Student: The target is the GHKL domain-containing protein from Lactiplantibacillus plantarum.

Target sequence: MVDVVRIVGNLLDNAIDAAKSTPDKQVTCAFNSLHETKEISVRNSTNKKLDVNKMFELGASTKGSQRGFGLSNVQQLVDRQKNFFLDVDSKNDRVIITLTILEEE

Starting minibinder sequence: MEEEEIRATVTIRFEDGDEIEVTPRESRDGERVVAELTVRMRPNPKTPTIGEVNENFARFLRLLFLLFYLFFLSIYSN

Folding the sequences together gives this model.
């Protein structure tokens, strides 16, 4: 639970920061549940297609460089959990970052 | 929409004239549940500080979205 909150918090910080600079200024959070799978998706508007590799580098944040390590931290937290999976889908007008959690009862 | 979709838009106006539009959406298709919360930021055009989301504004959005996730995780987690 703590790791989920930290992951999601970093995704939200990234999405809000990126969206505020776009005309649409839009963030969408989605929860999707089916059987043993939970998906948490954060979508934000963008003006350009982002390089996924750059998003996970240290200092990738455009503002607040002290906090610019959010996505590298996200990947580290996700990697510590065998049942967590992170995906990034970037296009010219939006980025979607999805955390998938496979639950066993 | 395969089953049921509820759409509503709520506008929250802050004291400085900034607004957010919040649109919740939920749908079900058999055992699959999809819930979304879309926020659109509408800064007051007379306030230059809204060119960048101020710290209190960002904290509110983070709290709103975290409560959204915690609510659904608590309902659909085993």
């Amino acid at each position: 639970m703590v790791d989920v909150v930290r992951i999601v918090g970093n995704l939200l910080d990234n999405a809000i920061d990126a969206a505020k600079s776009t005309p649409d200024k839009q963030v969408t959070c989605a929860f999707n549940s089916l059987h043993e799978t939970k998906e948490i998706s954060v979508r934000n508007s963008t003006n350009k297609k982002l390089d996924v590799n750059k998003m996970f580098e240290l200092g990738a944040s455009t503002k607040g460089s002290q906090r610019g390590f959010g996505l590298s931290n996200v990947q580290q937290l996700v990697d510590r959990q065998k049942n967590f999976f992170l995906d990034v889908d970037s296009k010219n007008d939006r980025v979607i970052i999805t955390l998938t959690i496979l639950e066993e009862e | 929409m395969e089953e049921e979709e509820i759409r509503a838009t709520v506008t929250i106006r802050f004291e400085d004239g900034d607004e957010i539009e919040v649109t919740p959406r939920e749908s079900r298709d058999g055992e699959r549940v999809v819930a979304e919360l879309t926020v659109r930021m509408r800064p007051n055009p007379k306030t230059p500080t809204i060119g960048e989301v101020n710290e209190n504004f960002a904290r509110f959005l983070r709290l709103l979205f975290l409560l959204f996730y915690l609510f659904f995780l608590s309902i659909y987690s085993n």

Every structure and binding effect discussed here is computed, not measured.

What happens to affinity for the target when P43R+Y76F is introduced into the binder?

Tutor: Predicted affinity falls, so the starting design remains the running best. Arg43 rests against the target's Lys25, as proline does. Phe76, however, loses tyrosine's packing on target Phe31 and its backbone hydrogen bond to target Lys38, which is the likelier cost.

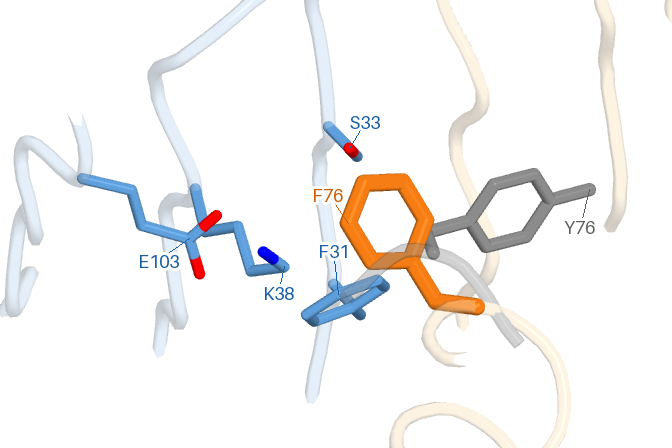
Y76F, with the old side chain in gray, the new one in orange, and target Phe31, Ser33, Lys38 and Glu103 in blue. Throughout, dashed lines are the polar contacts of just the one model drawn; a bond that most other predictions lack is treated as absent in the text.

Student: Does binding get worse or better with E36V+T38N+F65Y+L73F?

Tutor: Far worse, the prediction says, and the binder cannot be placed reliably. In the running best, Glu36 and Thr38 meet target Thr28, while Phe65 and Leu73 cover nonpolar target residues, including Leu12 and Phe31. Any of the four changes could be responsible.

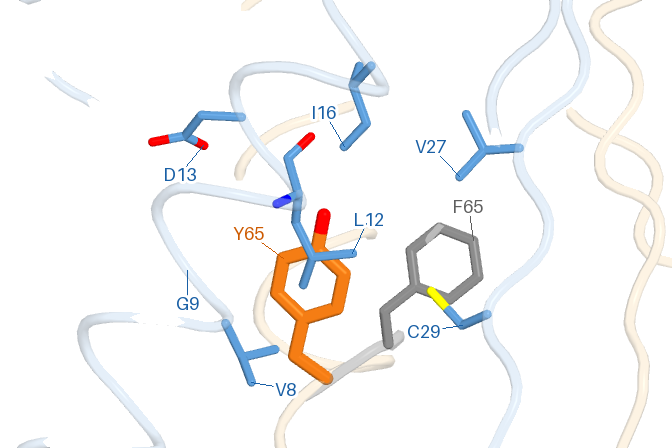
F65Y laid onto the earlier design's pose, near target Leu12, Val27 and Cys29.

Student: Is V53S+F65L an upgrade over the running best?

Tutor: No, it's a predicted sideways move and isn't kept. Ser53 gives up valine's contact with target Lys20. Leu65 still meets target Leu12 and Cys29 but not Val27, and binder Arg40 gains a hydrogen bond to target Gln26. The changes may be neutral or may cancel.

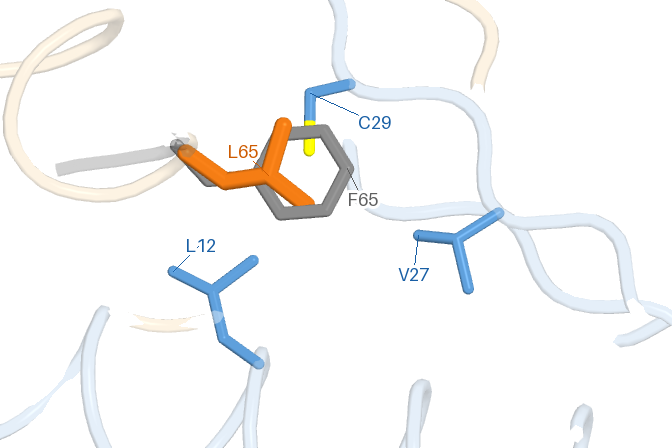
F65L beside target Leu12, Val27 and Cys29.

Student: Would V34P+T38V bind weaker than the running best, or stronger?

Tutor: Much weaker, as modelled, with no dependable bound structure. Both positions lie in the binder's third strand, which pairs with a target strand through backbone hydrogen bonds. Proline may distort that strand, and valine lacks the hydroxyl Thr38 offers to target Thr28.

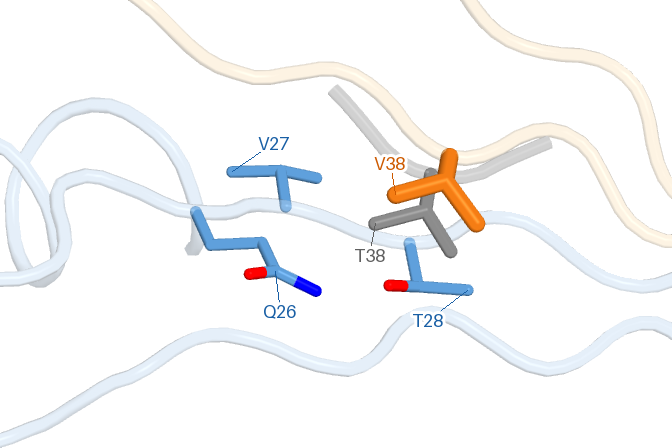
T38V with target Gln26, Val27 and Thr28.

Student: What happens to affinity with T38W+V39Q?

Tutor: Computed affinity falls sharply, and the binder's placement becomes uncertain. Thr38 ordinarily hydrogen-bonds to target Thr28, and Val39 pairs with the backbone of target Val27. Replacing two beta-branched residues, which favor strands, may undermine this pairing.

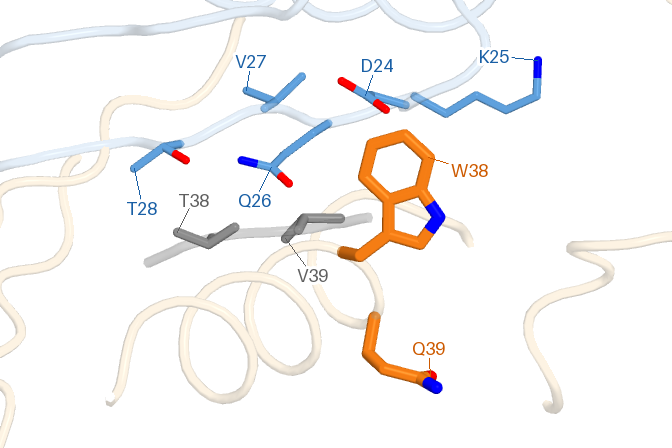
T38W+V39Q laid onto the earlier design's pose, along target Asp24 through Thr28.

Student: Can you tell me whether binding gets worse or better with V34F+F65L?

Tutor: Better, by prediction, and this becomes the running best. Phe34 lies against target Asn32, which valine only grazes, although binder Arg32 loses its hydrogen bond there. Leu65 retains target Leu12 and Cys29. Since F65L with V53S is neutral, either Phe34 helps here or Ser53 masks a benefit of leucine.

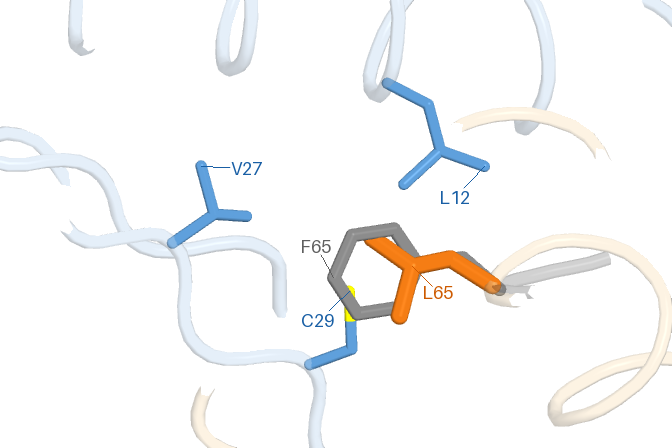
F65L among target Leu12, Val27 and Cys29.

Student: Is V33Q+Y69W an upgrade for binding?

Tutor: No, it's a predicted downgrade. Gln33 preserves the backbone bond to target Ser33. On the binder's helix, Trp69 reaches target Phe31 but loses tyrosine's hydrogen bonds to the target backbone at Ala30 and Ser41. Binder Leu73 also loses target Phe31, suggesting that the larger ring displaces its neighbors.

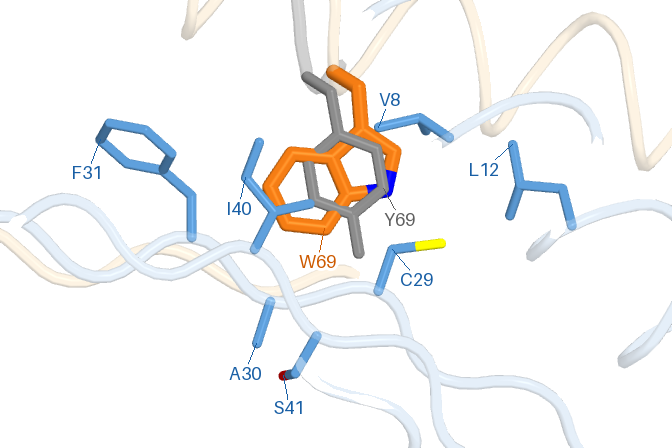
Y69W near target Val8, Cys29, Ala30, Phe31 and Ser41.

Student: Would E36L+M41D+Y69L+L73W bind weaker or stronger?

Tutor: Far weaker is the prediction, and no trustworthy complex emerges. Asp41 puts a short, charged side chain where methionine lies against target Ala19, Lys20 and Lys25, and Trp73 may crowd target Phe31 and Ile40. Neither explanation is isolated.

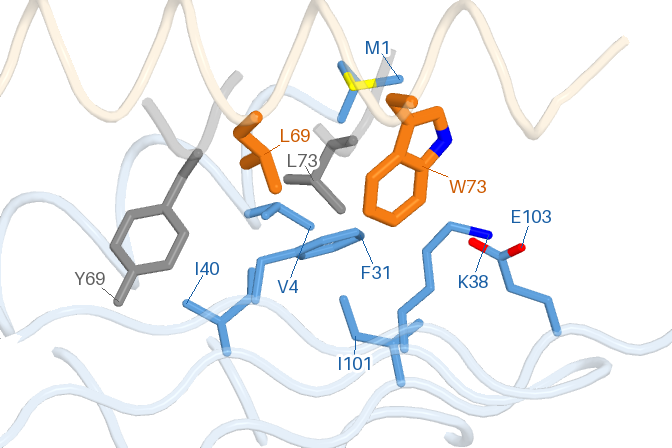
Y69L+L73W near target Met1, Val4, Phe31 and Ile40.

Student: What happens to affinity when E26F+F34V+Y69L+L73F is introduced?

Tutor: Predicted affinity rises, and all four changes carry forward. Phe73 keeps leucine's contacts with target Phe31 and Ile40 and adds Met1, Val4 and Ile101. Leu69 gives up tyrosine's hydrogen bonds but fits against target Cys29, Ala30, Phe31 and Ile40. Phe26 makes no lasting contact, and position 34 returns to valine. Plausibly, a smaller residue at 69 and a larger one at 73 fill this nonpolar surface better together.

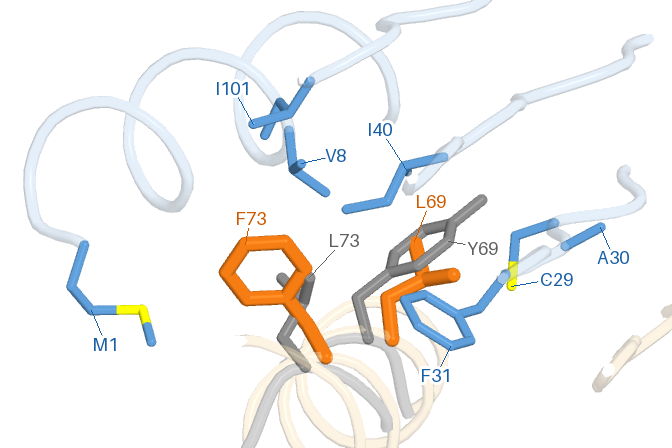
Y69L+L73F with target Met1, Cys29, Phe31, Ile40 and Ile101.

Student: Does binding get worse or better with P24F+L61V?

Tutor: Better, as computed, making this the running best. Position 24 has no stable target contact either way, and Val61 touches target Ile16 just as leucine does. Binder Arg62 shifts its packing from target Gly9 to Ile16. These contacts don't clearly explain the gain.

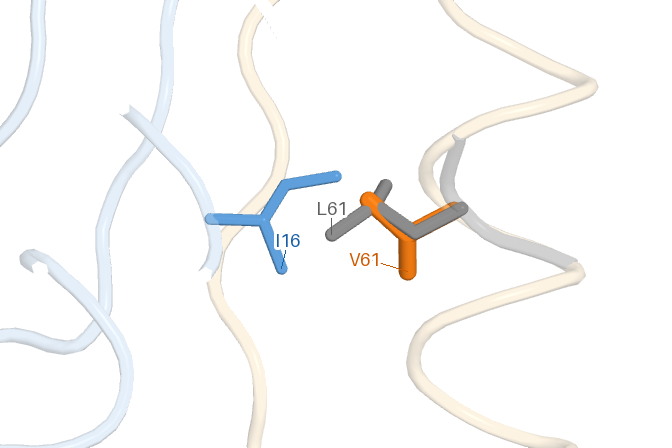
L61V beside target Ile16.

Student: Is R32A+T38I an upgrade over the running best?

Tutor: No, it's modelled as a sideways move and is left behind. Position 32 only brushes the target with either residue. Ile38 keeps the packing on target Gln26 and Thr28 without threonine's hydrogen bond, so losing that bond alone probably doesn't explain the large drops in earlier steps.

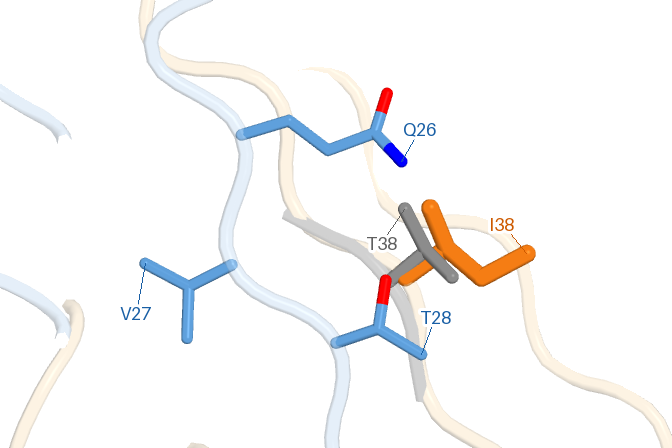
T38I with target Gln26, Val27 and Thr28.

Student: Would E31Y+F72Y bind weaker or stronger?

Tutor: Probably neither; predicted binding is roughly equal, so the running best stands. Tyr31 leans on target His35 without glutamate's hydrogen bond, and Tyr72 meets target Phe31 as phenylalanine does. Preserved packing may be enough at both sites.

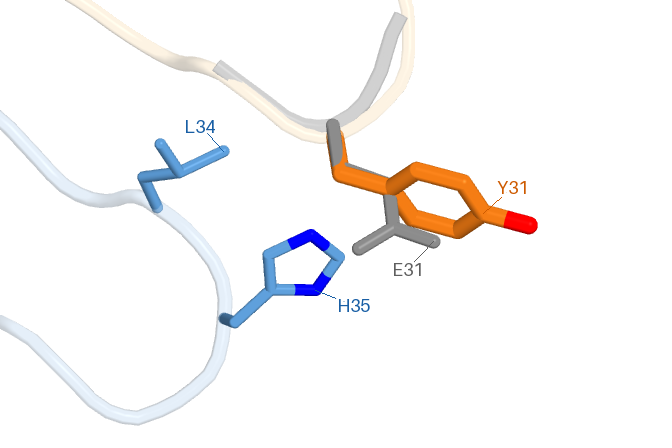
E31Y beside target Leu34 and His35.

Student: What happens to affinity with L37M+L65Y+L70V+N78D?

Tutor: Modelled affinity falls steeply. Tyr65 leaves target Val27 and Cys29 for Val8 and Gly9, hydrogen-bonding to the backbone of target Val5. Its polar ring may not fit where leucine sits. Val70 also loses target Val5, while Met37 keeps its backbone pairing and Asp78 gives up only glancing contacts.

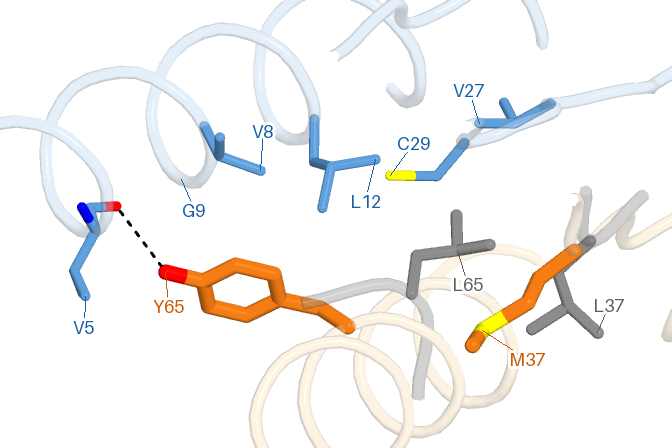
L65Y+L37M near target Val5, Val8, Leu12, Val27 and Cys29.

Student: Can you tell me whether A35L+L65F makes binding worse or better?

Tutor: Much worse, according to the prediction. Leu35 adds packing on target Phe31 and Phe65 adds target Thr28, but binder Leu66 loses target Val8 and Leu12, and binder Leu69 loses target Cys29. The added bulk may prop the helix away. The starting design accommodates Phe65, so its surroundings probably matter.

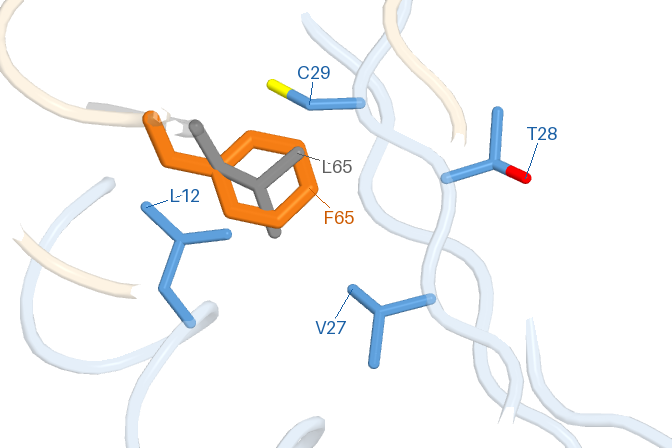
L65F with target Leu12, Val27, Thr28 and Cys29.

Student: Is V34K+L69V an upgrade over the running best?

Tutor: No, it's a computed sideways move, and neither change is kept. Lys34 settles against target Asn32. Val69 holds on to target Cys29 and Ile40 and trades Ala30 for Phe31, while binder Phe68 loses target Cys29. Position 69 seems to tolerate a somewhat smaller nonpolar side chain.

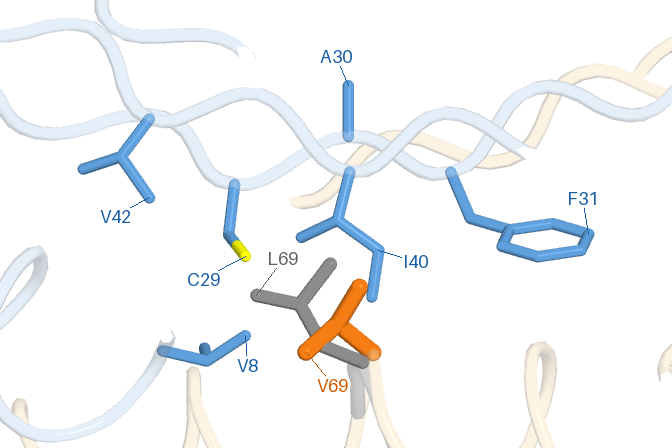
L69V among target Cys29, Ala30, Phe31 and Ile40.

Student: Would L66S+Y76W bind weaker than the running best, or stronger?

Tutor: Weaker, by prediction. Trp76 keeps target Phe31 and adds target Ser33 and a backbone hydrogen bond to target Lys38. But small, polar Ser66 hardly reaches target Val8 and Leu12, and losing leucine's cover there probably outweighs those additions.

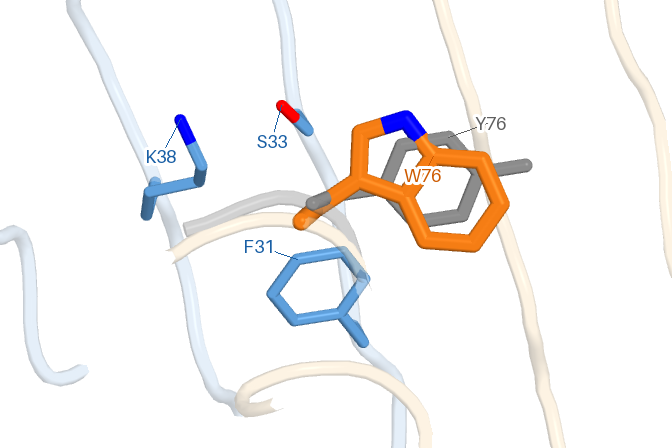
Y76W beside target Phe31, Ser33 and Lys38.

Student: What happens to affinity when V33Q+F73M is introduced?

Tutor: Predicted affinity falls. Met73 still meets target Val4, Phe31 and Ile40 but no longer reaches Met1 or Ile101, and binder Ser77 loses its hydrogen bond to target Glu103. A slim, flexible side chain probably covers this patch less well than a ring. Gln33 keeps its backbone bond to target Ser33, yet both steps containing it fare worse, so it may share the blame.

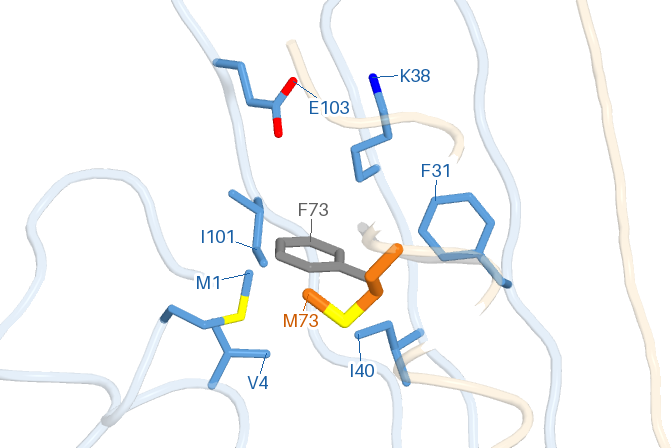
F73M with target Met1, Val4, Phe31, Ile40 and Ile101.

Student: Does binding get worse or better with V10A+A35G+L65F+F73A?

Tutor: Far worse, as modelled. Ala73 touches only target Met1, abandoning Val4, Phe31, Ile40 and Ile101. Phe65 again adds target Thr28 while binder Leu66 loses target Val8. Gly35 keeps its backbone bond to target Phe31, and Ala10 has no lasting target contact, though both could loosen the binder's strands. Losing the ring at 73 is a likely cost, but this step cannot separate the four changes.

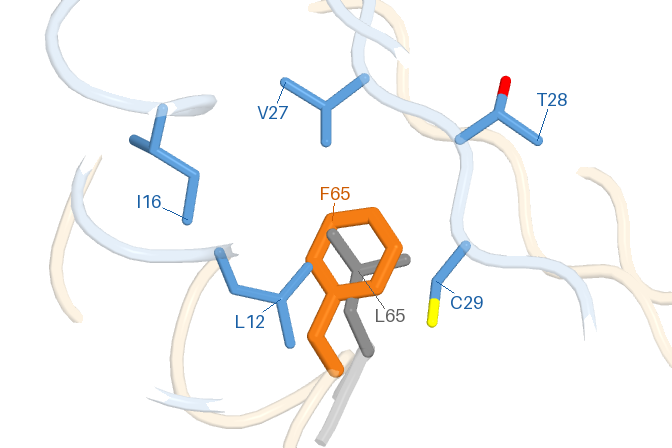
L65F near target Leu12, Ile16, Val27, Thr28 and Cys29.

Student: Is E36K+L66F an upgrade for binding?

Tutor: No, it's a predicted sideways move, so the running best stays. Phe66 keeps leucine's contacts with target Val8 and Leu12 and adds Val5 and Gly9. Lys36 keeps target Ala30 but loses Thr28, and binder Arg40 slips off target Gln26. The gains and losses may cancel, or leucine may already cover enough of the target's helix.

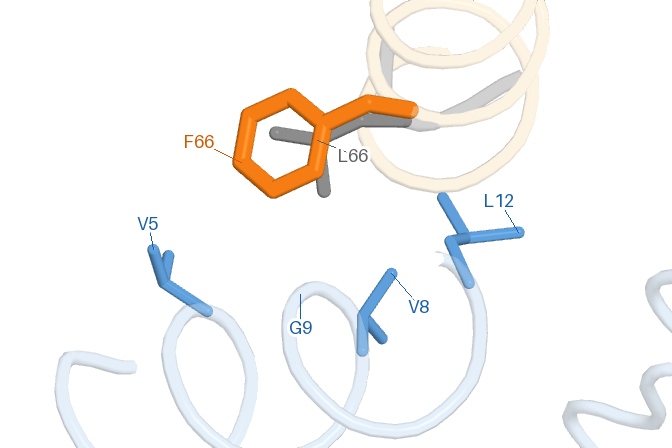
L66F against target Val5, Val8, Gly9 and Leu12.

Student: Which design comes out best overall?

Tutor: The one carrying P24F+E26F+L61V+F65L+Y69L+L73F, with position 34 back at its original valine. It is predicted to bind far better than the starting design, and its interface is modelled with confidence.

Final sequence: MEEEEIRATVTIRFEDGDEIEVTFRFSRDGERVVAELTVRMRPNPKTPTIGEVNENFARFVRLLLLLFLLFFFSIYSN

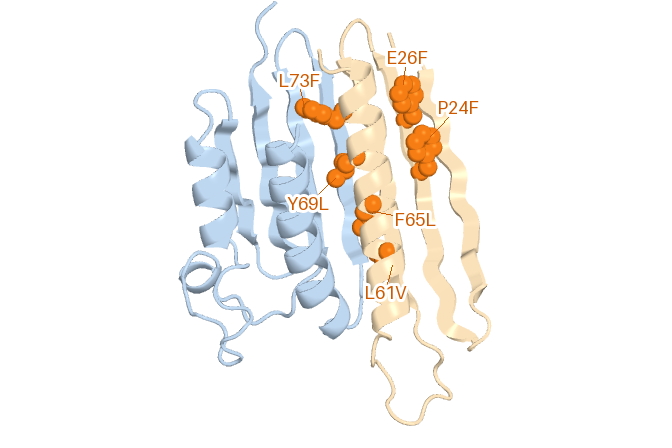
The whole final complex, with the target in pale blue, the binder in pale orange, and side chains that differ from the start as orange spheres.

Student: What does this target want from a binder?

Tutor: The predictions favor a paired strand next to a helix with a nonpolar face. Binder Val33, Ala35, Leu37, Val39 and Met41 form backbone hydrogen bonds with target Ser33, Phe31, Cys29, Val27 and Lys25, respectively. Strand-friendly side chains suit this stretch, such as threonine or isoleucine at binder position 38.

On the binder's helix, the predictions favor leucine at 65 against target Leu12, Val27 and Cys29; leucine or phenylalanine at 66 over target Val8 and Leu12; and leucine or valine at 69 against target Cys29 and Ile40. Phenylalanine at 73 spans the patch around target Phe31 and Ile101, with aromatic residues at 72 and 76 also meeting Phe31. Nearer the helix's start, Val61 touches target Ile16, and Arg62 forms a salt bridge with target Asp13.

They disfavor variants with proline at binder position 34, glutamine at 33 or 39, leucine or glycine at 35, aspartate at 41, tyrosine or a restored phenylalanine at 65, serine at 66, tryptophan at 69, or alanine, methionine or tryptophan at 73. Each of these comes with other changes, so the individual warnings are inferences. Overall, the predictions favor side chains sized to fit alongside their neighbors, since one residue's extra contact can cost another its own.